# Shaping a minibinder against a Streptomyces SMI1/KNR4 family protein

The starting design is a 63-residue minibinder that lays two helices against its target, an SMI1/KNR4 family protein from Streptomyces.

Target: MDYSDFETLLEQVRSTHPFWFEGFEGWRASEGEIADVEANFRVVLPAAYRRFMTTVGGGGFGFLDIFPLGPRQGSVEDFQSVNGEPWWDANFVAFSPVGTGDLWGFMVENGVCLDQVTFLDHETRDVVSENQEFLEFLVSKALQP

Starting binder: PNLANLSEPQKAIYFRLVRKEVERRKEAAGAGSLSEGEIEEIEREVQEEMYEKVTEAWEKYAQ

The binder's Ile13, Leu17, Val54, Ala57 and Trp58 gather around target Phe19, part of an aromatic patch with target Trp20 and Phe63. The first helix also offers polar side chains to neighbouring loops. All structures and binding changes here are computational predictions, not observations.

Each variant is compared with its parent, the best design so far, which stays unless a replacement is stated. Residues belong to the binder unless marked as the target's.

## The binder's tail and first helix

Problem. Gln63 only grazes target His17. Does the Q63A variant bind less or more avidly than the parent?

Solution. About equally avidly, by prediction. Ala63 makes no lasting contact, so this terminal side chain probably contributes little.

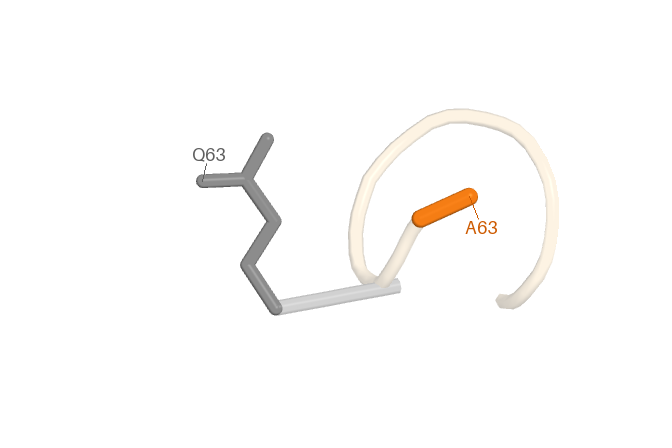
Q63A, with the old side chain gray and the new orange; target residues, blue in other close-ups, are too distant to appear. Throughout, dashed lines are the polar contacts of just the one model drawn; the discussion ignores those that don't recur across predictions.

Problem. Arg16 hydrogen-bonds to the backbone of target Trp20, Glu22, Gly60 and Gly62. After R16S, is binding more or less avid?

Solution. Far less avid, the prediction suggests, and no reliable pose emerges. Serine is too short to bridge those groups, and in this parent nothing appears to compensate.

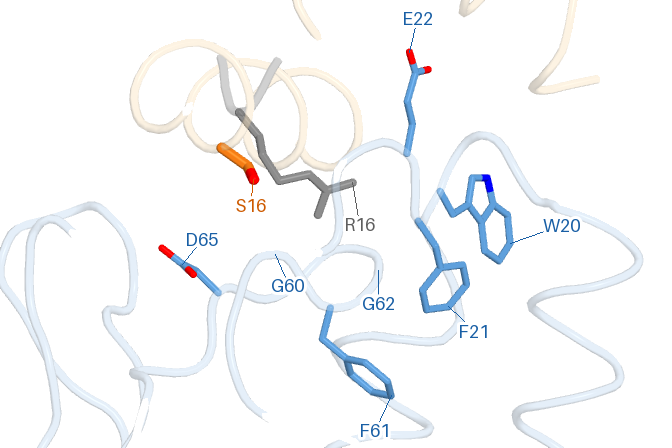
R16S beside target Trp20, Glu22, Gly60 and Gly62.

Problem. Leu17 rests against target Phe19 and Glu22. Tell me whether L17R affects binding.

Solution. It seems to: predicted binding weakens sharply, leaving the binder's placement uncertain. A charged group probably suits this spot beside the ring poorly.

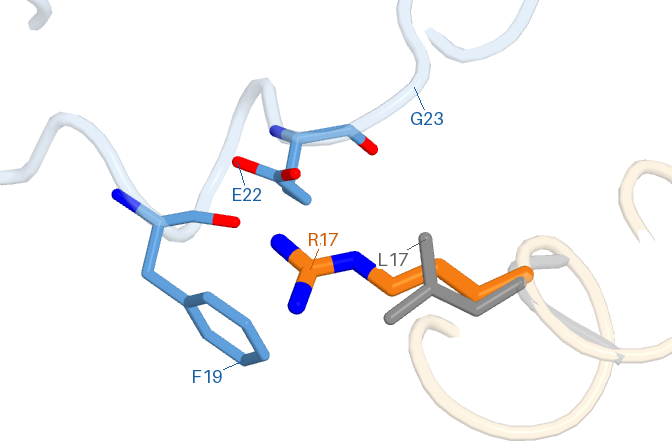
L17R overlaid on the parent's pose, near target Phe19 and Glu22.

## Around target His17, the aromatic patch and the glycine loops

Problem. Tyr61 has no stable target partner. Does the Y61E variant bind more tightly or more loosely than the parent?

Solution. More tightly in the model, and it becomes the parent. Glu61 hydrogen-bonds to target His17, plausibly anchoring the second helix's end.

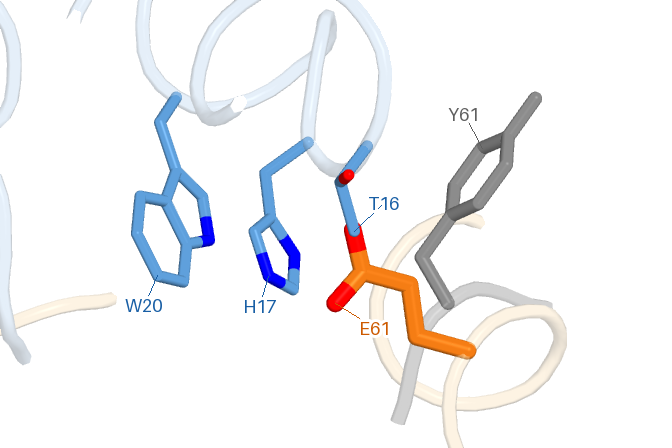
Y61E with target Thr16, His17 and Trp20.

Problem. Ala57 touches target Phe19. Should A57E be considered a gain-of-binding mutation?

Solution. Yes, it gains predicted binding and is carried forward. Glu57 still meets the ring; its methylenes may supply packing while the carboxylate reaches water.

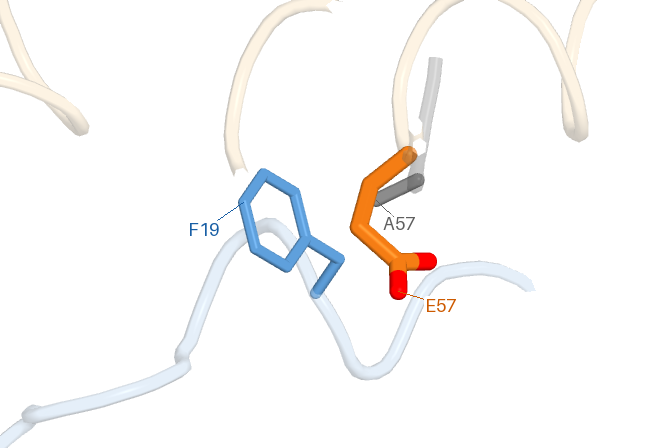
A57E beside target Phe19.

Problem. Arg16 still ties together the backbone of target Trp20, Glu22, Gly60 and Gly62. Say what R16E does to the interaction.

Solution. It greatly loosens the modelled interaction, and no pose is trustworthy. Glutamate cannot donate hydrogen bonds to backbone carbonyls, and nearby target acids probably repel it.

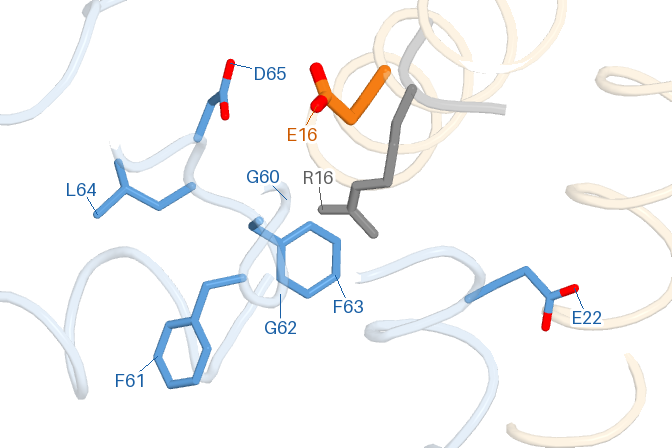
R16E among target Glu22, Gly60, Gly62 and Asp65.

Problem. Trp58 lies against target Trp20 and Phe63. Does the W58R variant bind less or more avidly than the parent?

Solution. Much less avidly, by prediction, with no dependable placement. Arginine presumably cannot replace the broad indole surface between these aromatic residues.

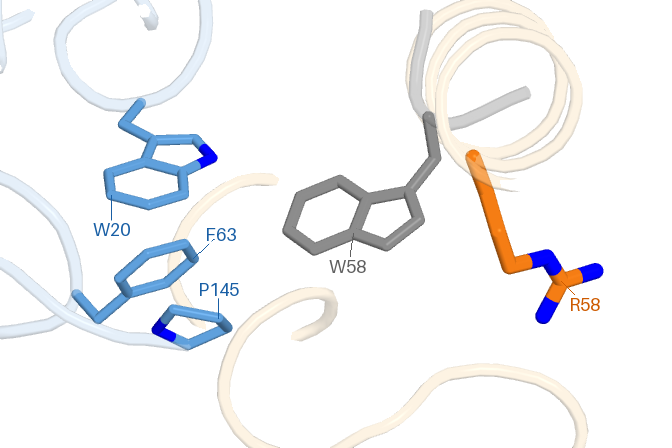
W58R with target Trp20, Phe63 and Pro145.

Problem. Glu57 leans on target Phe19. After E57D, is binding more or less avid?

Solution. Far less avid in the model. Asp57 keeps the ring contact, but Lys20 loses a salt bridge to target Glu25, and Glu61 its bond to target His17. The shorter chain may hold its charge too near the ring, shifting the binder.

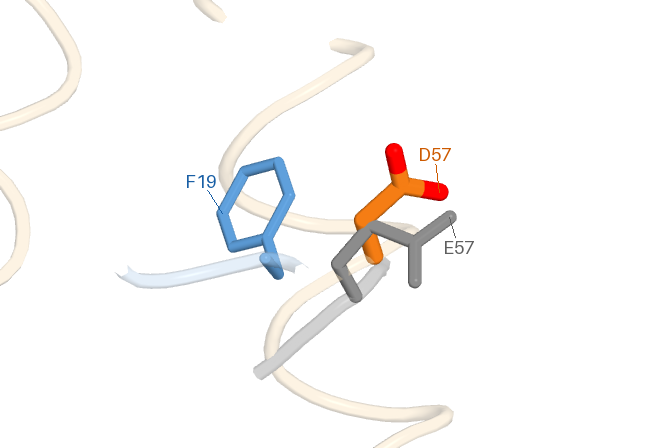
E57D beside target Phe19.

Problem. Val54 also contacts target Phe19. Tell me whether V54I affects binding.

Solution. It seems to: computed binding weakens. Ile54 touches the same ring, so the contacts do not explain the loss.

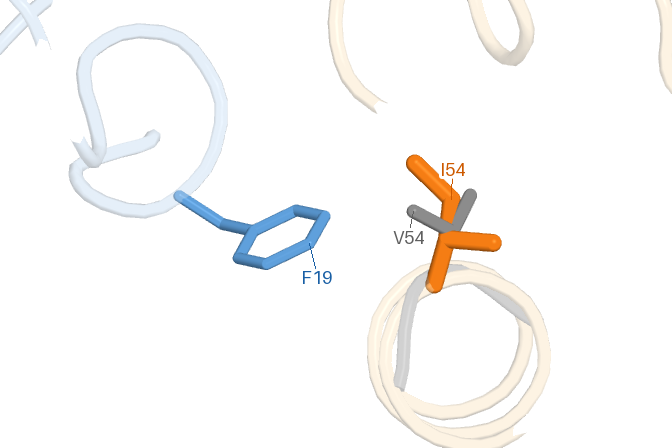
V54I beside target Phe19.

Problem. Glu61 hydrogen-bonds to target His17. Does the E61L variant bind more tightly or more loosely?

Solution. Much more loosely, the model predicts. Leu61 merely brushes target Thr16. Like the original tyrosine, it makes no bond to the histidine, which supports a role for glutamate's carboxylate.

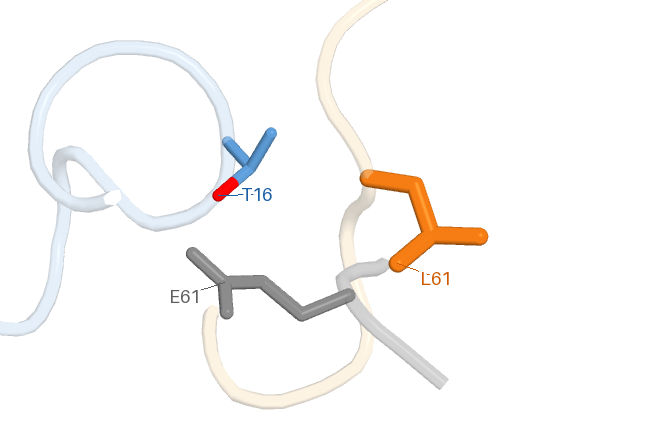
E61L near target Thr16, with the parent overlaid on the variant's pose.

## The acidic loops and the rim of the aromatic patch

Problem. Arg16 bonds to the target backbone, while Lys53 touches target Phe19 and pairs with target Glu22. Should R16S with K53R be considered a gain-of-binding variant?

Solution. Yes, it gains predicted binding and becomes the parent. Arg53 keeps lysine's partners, and Ser16 sits against target Gly23. Lys20 loses its bridge to target Glu25, but Arg19 now forms salt bridges with target Glu25 and Asp65 and lies on target Trp27.

That network may offset the lost backbone bonds. R16S alone was harmful, but in a parent lacking Glu57 and Glu61, so neither mutation can take sole credit.

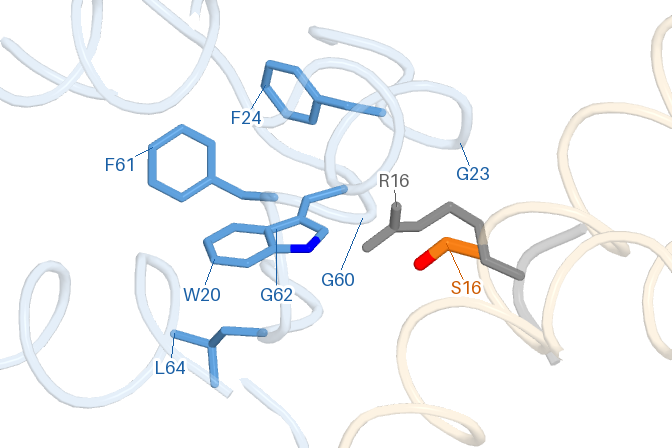
R16S with target Trp20, Gly23, Gly60 and Gly62.

Problem. Pro9 nestles against target Phe63 and Pro145, and Glu57 against target Phe19. Say what P9L with E57L does to the interaction.

Solution. It loosens the predicted interaction severely, leaving no credible pose. Leucine may crowd proline's site or suit position 57 poorly; the effects cannot be separated.

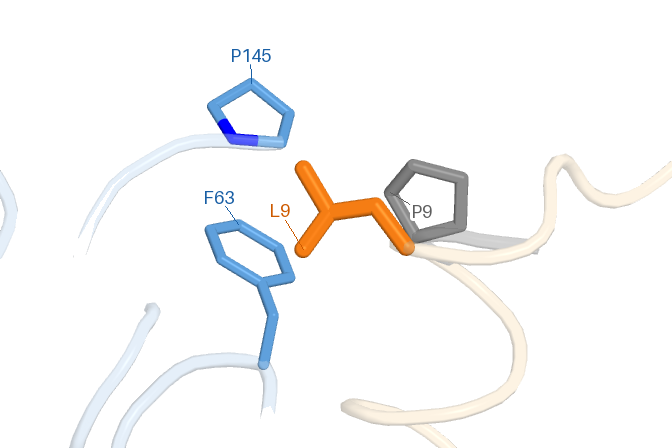
P9L overlaid on the parent's pose, near target Phe63 and Pro145.

Problem. Pro9 meets target Phe63 and Pro145; Glu23 hydrogen-bonds to target Gln73 and touches target Gly74. Does the variant combining P9A and E23R bind less or more avidly?

Solution. Far less avidly, by computation. Arg23 gains a salt bridge to target Glu25 and contact with target Trp27, and Lys20 bonds to the backbone of target Gly60. However, Ala9 and Ala12 lose target Phe63, Ser16 loses target Gly23, and Arg19 loses target Trp27. The new contacts apparently cannot repay these losses.

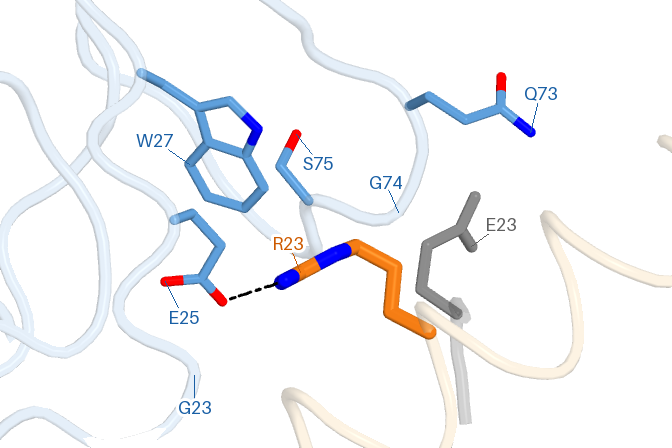
E23R with target Glu25, Trp27, Gln73 and Gly74.

Problem. Arg19 engages target Glu25, Asp65 and Trp27; Lys20 bonds to the backbone of target Glu22 and Phe24. After R19H with K20H, is binding more or less avid?

Solution. Less avid, the model suggests. His19 and Ser16 bond to the backbone of target Gly74 and Gly23, respectively, but His20 keeps only its packing against target Gly23, and Glu23 loses target Gln73. Shorter, mostly neutral histidines probably match this acidic surface less well.

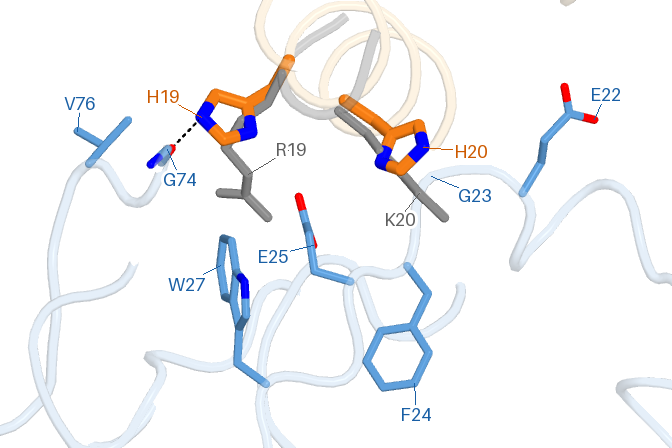
R19H and K20H with target Glu22, Gly23, Glu25, Trp27 and Gly74.

Problem. Glu23 contacts target Gln73 and Gly74. Tell me whether E23R alone affects binding.

Solution. It seems to: predicted binding weakens greatly, even with Pro9 intact. Arg23 only skims target Glu25, Trp27 and Gln73, while Arg19 leaves target Trp27 and Arg53 leaves target Phe19. Besides removing a hydrogen bond, the mutation may disturb Arg19, one helical turn away.

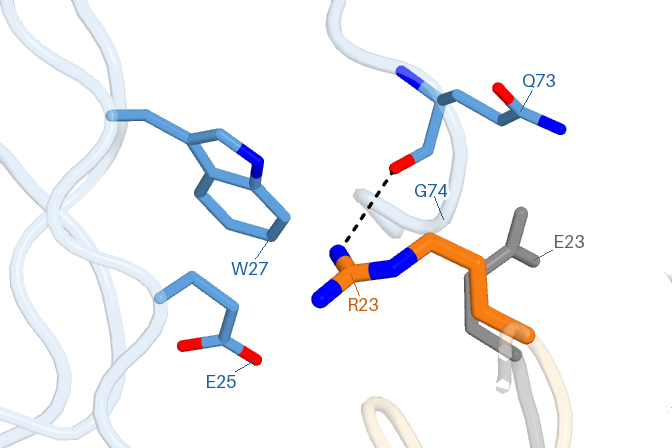
E23R near target Glu25, Trp27 and Gln73.

## The second helix beside target Phe19

Problem. Glu57 rests on target Phe19. Does the E57W variant bind more tightly or more loosely?

Solution. Far more loosely, by prediction, without a convincing pose. Although aromatic rings often pair well, tryptophan is probably too bulky here.

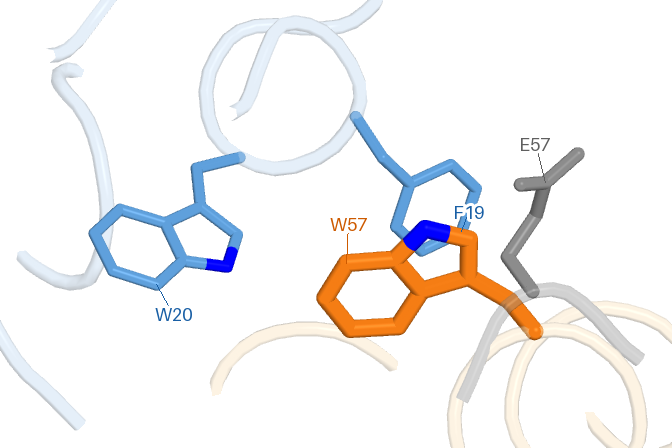
E57W with target Phe19 and Trp20.

Problem. Glu57 touches target Phe19, and Glu61 bonds to target His17. Should E57Q with E61H be considered a gain-of-binding variant?

Solution. No, predicted binding falls steeply and the pose is unresolved. Glutamine keeps roughly glutamate's shape, so lost negative charge may matter, though either mutation could be responsible.

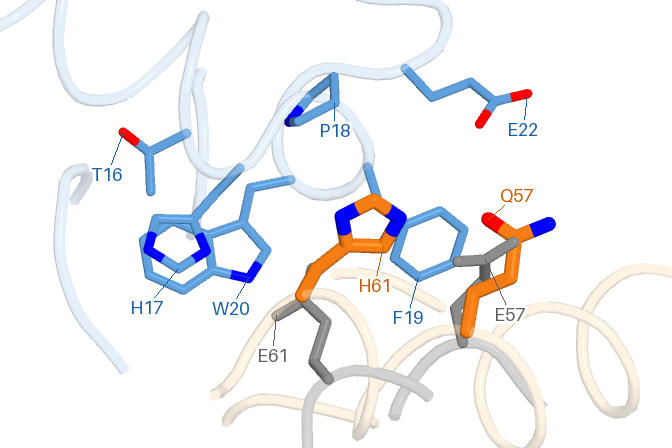
E57Q and E61H with target His17, Phe19 and Trp20.

## The middle of the first helix

Problem. Ser16 touches target Gly23; Arg19 engages target Glu25, Asp65 and Trp27. Say what S16K with R19N does to the interaction.

Solution. It greatly loosens the computed interaction. Lys16 recovers the backbone bonds of the original arginine, but Asn19 finds no lasting partner, Lys20 loses its backbone bonds, and Glu23 its bond to target Gln73. Restoring the old anchor apparently cannot replace the network around Arg19.

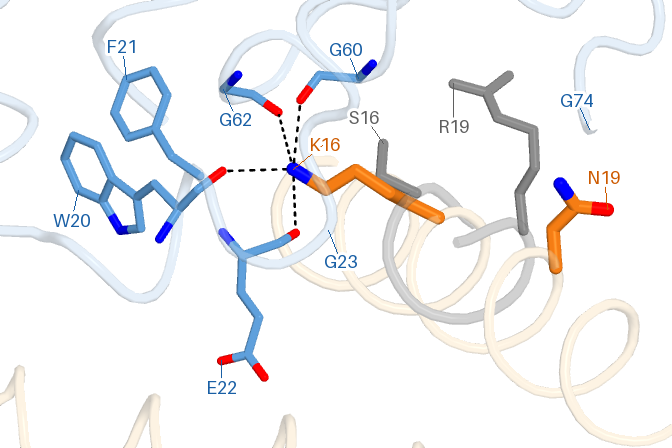
S16K and R19N with target Trp20, Glu22, Gly60 and Gly62.

Problem. Leu17 contacts target Phe19 and Glu22, while Arg19 bridges target Glu25 and Asp65. Does the variant combining L17I and R19K bind less or more avidly?

Solution. Much less avidly in the model, with no reliable pose to explain why. Isoleucine branches closer to the backbone, and lysine lacks arginine's flat, multi-donor tip; either difference could matter.

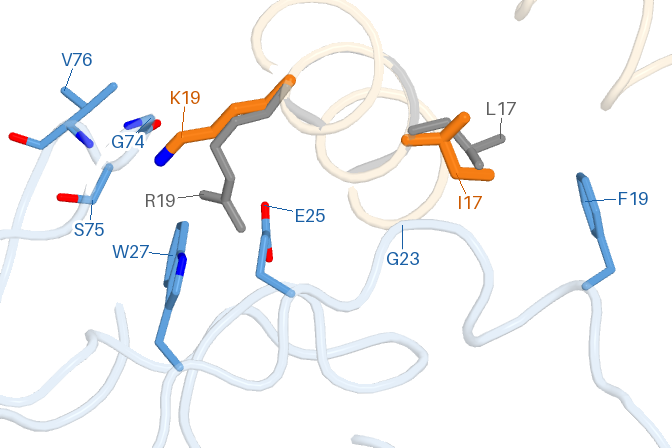
L17I and R19K overlaid on the parent's pose, near target Phe19, Glu25 and Trp27.

## The whole interface

The best design carries R16S, K53R, A57E and Y61E. It has a confidently modelled interface and is predicted to bind far better than the start.

Final binder: PNLANLSEPQKAIYFSLVRKEVERRKEAAGAGSLSEGEIEEIEREVQEEMYERVTEEWEKEAQ

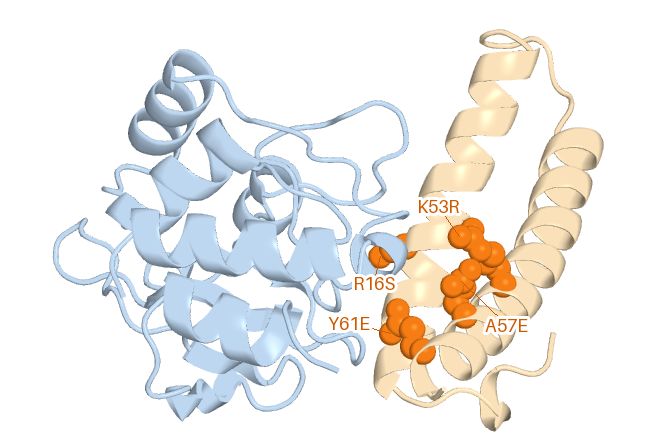
The final complex, with the target pale blue, the binder pale orange and the mutated side chains as orange spheres.

The predictions favor close-fitting nonpolar cover for target Phe19, Trp20 and Phe63, supplied by Pro9, Ala12, Ile13, Leu17 and Trp58, with valine preferred to isoleucine at 54. Beside this patch, they favor glutamate at 57, glutamate at 61 for target His17, and a long positive side chain at 53 for target Glu22.

Along the loops, the favored arrangement combines a small Ser16 with Arg19 bridging target Glu25 and Asp65, Lys20 bonding to the target backbone, and Glu23 and Glu27 reaching target Gln73.

The predictions argue against arginine at 17, 23 or 58, glutamate at 16, aspartate or tryptophan at 57, and leucine at 61. They also make context matter: serine at 16 is harmful in the starting design, yet belongs to the best one, where Arg19 holds the acidic loops.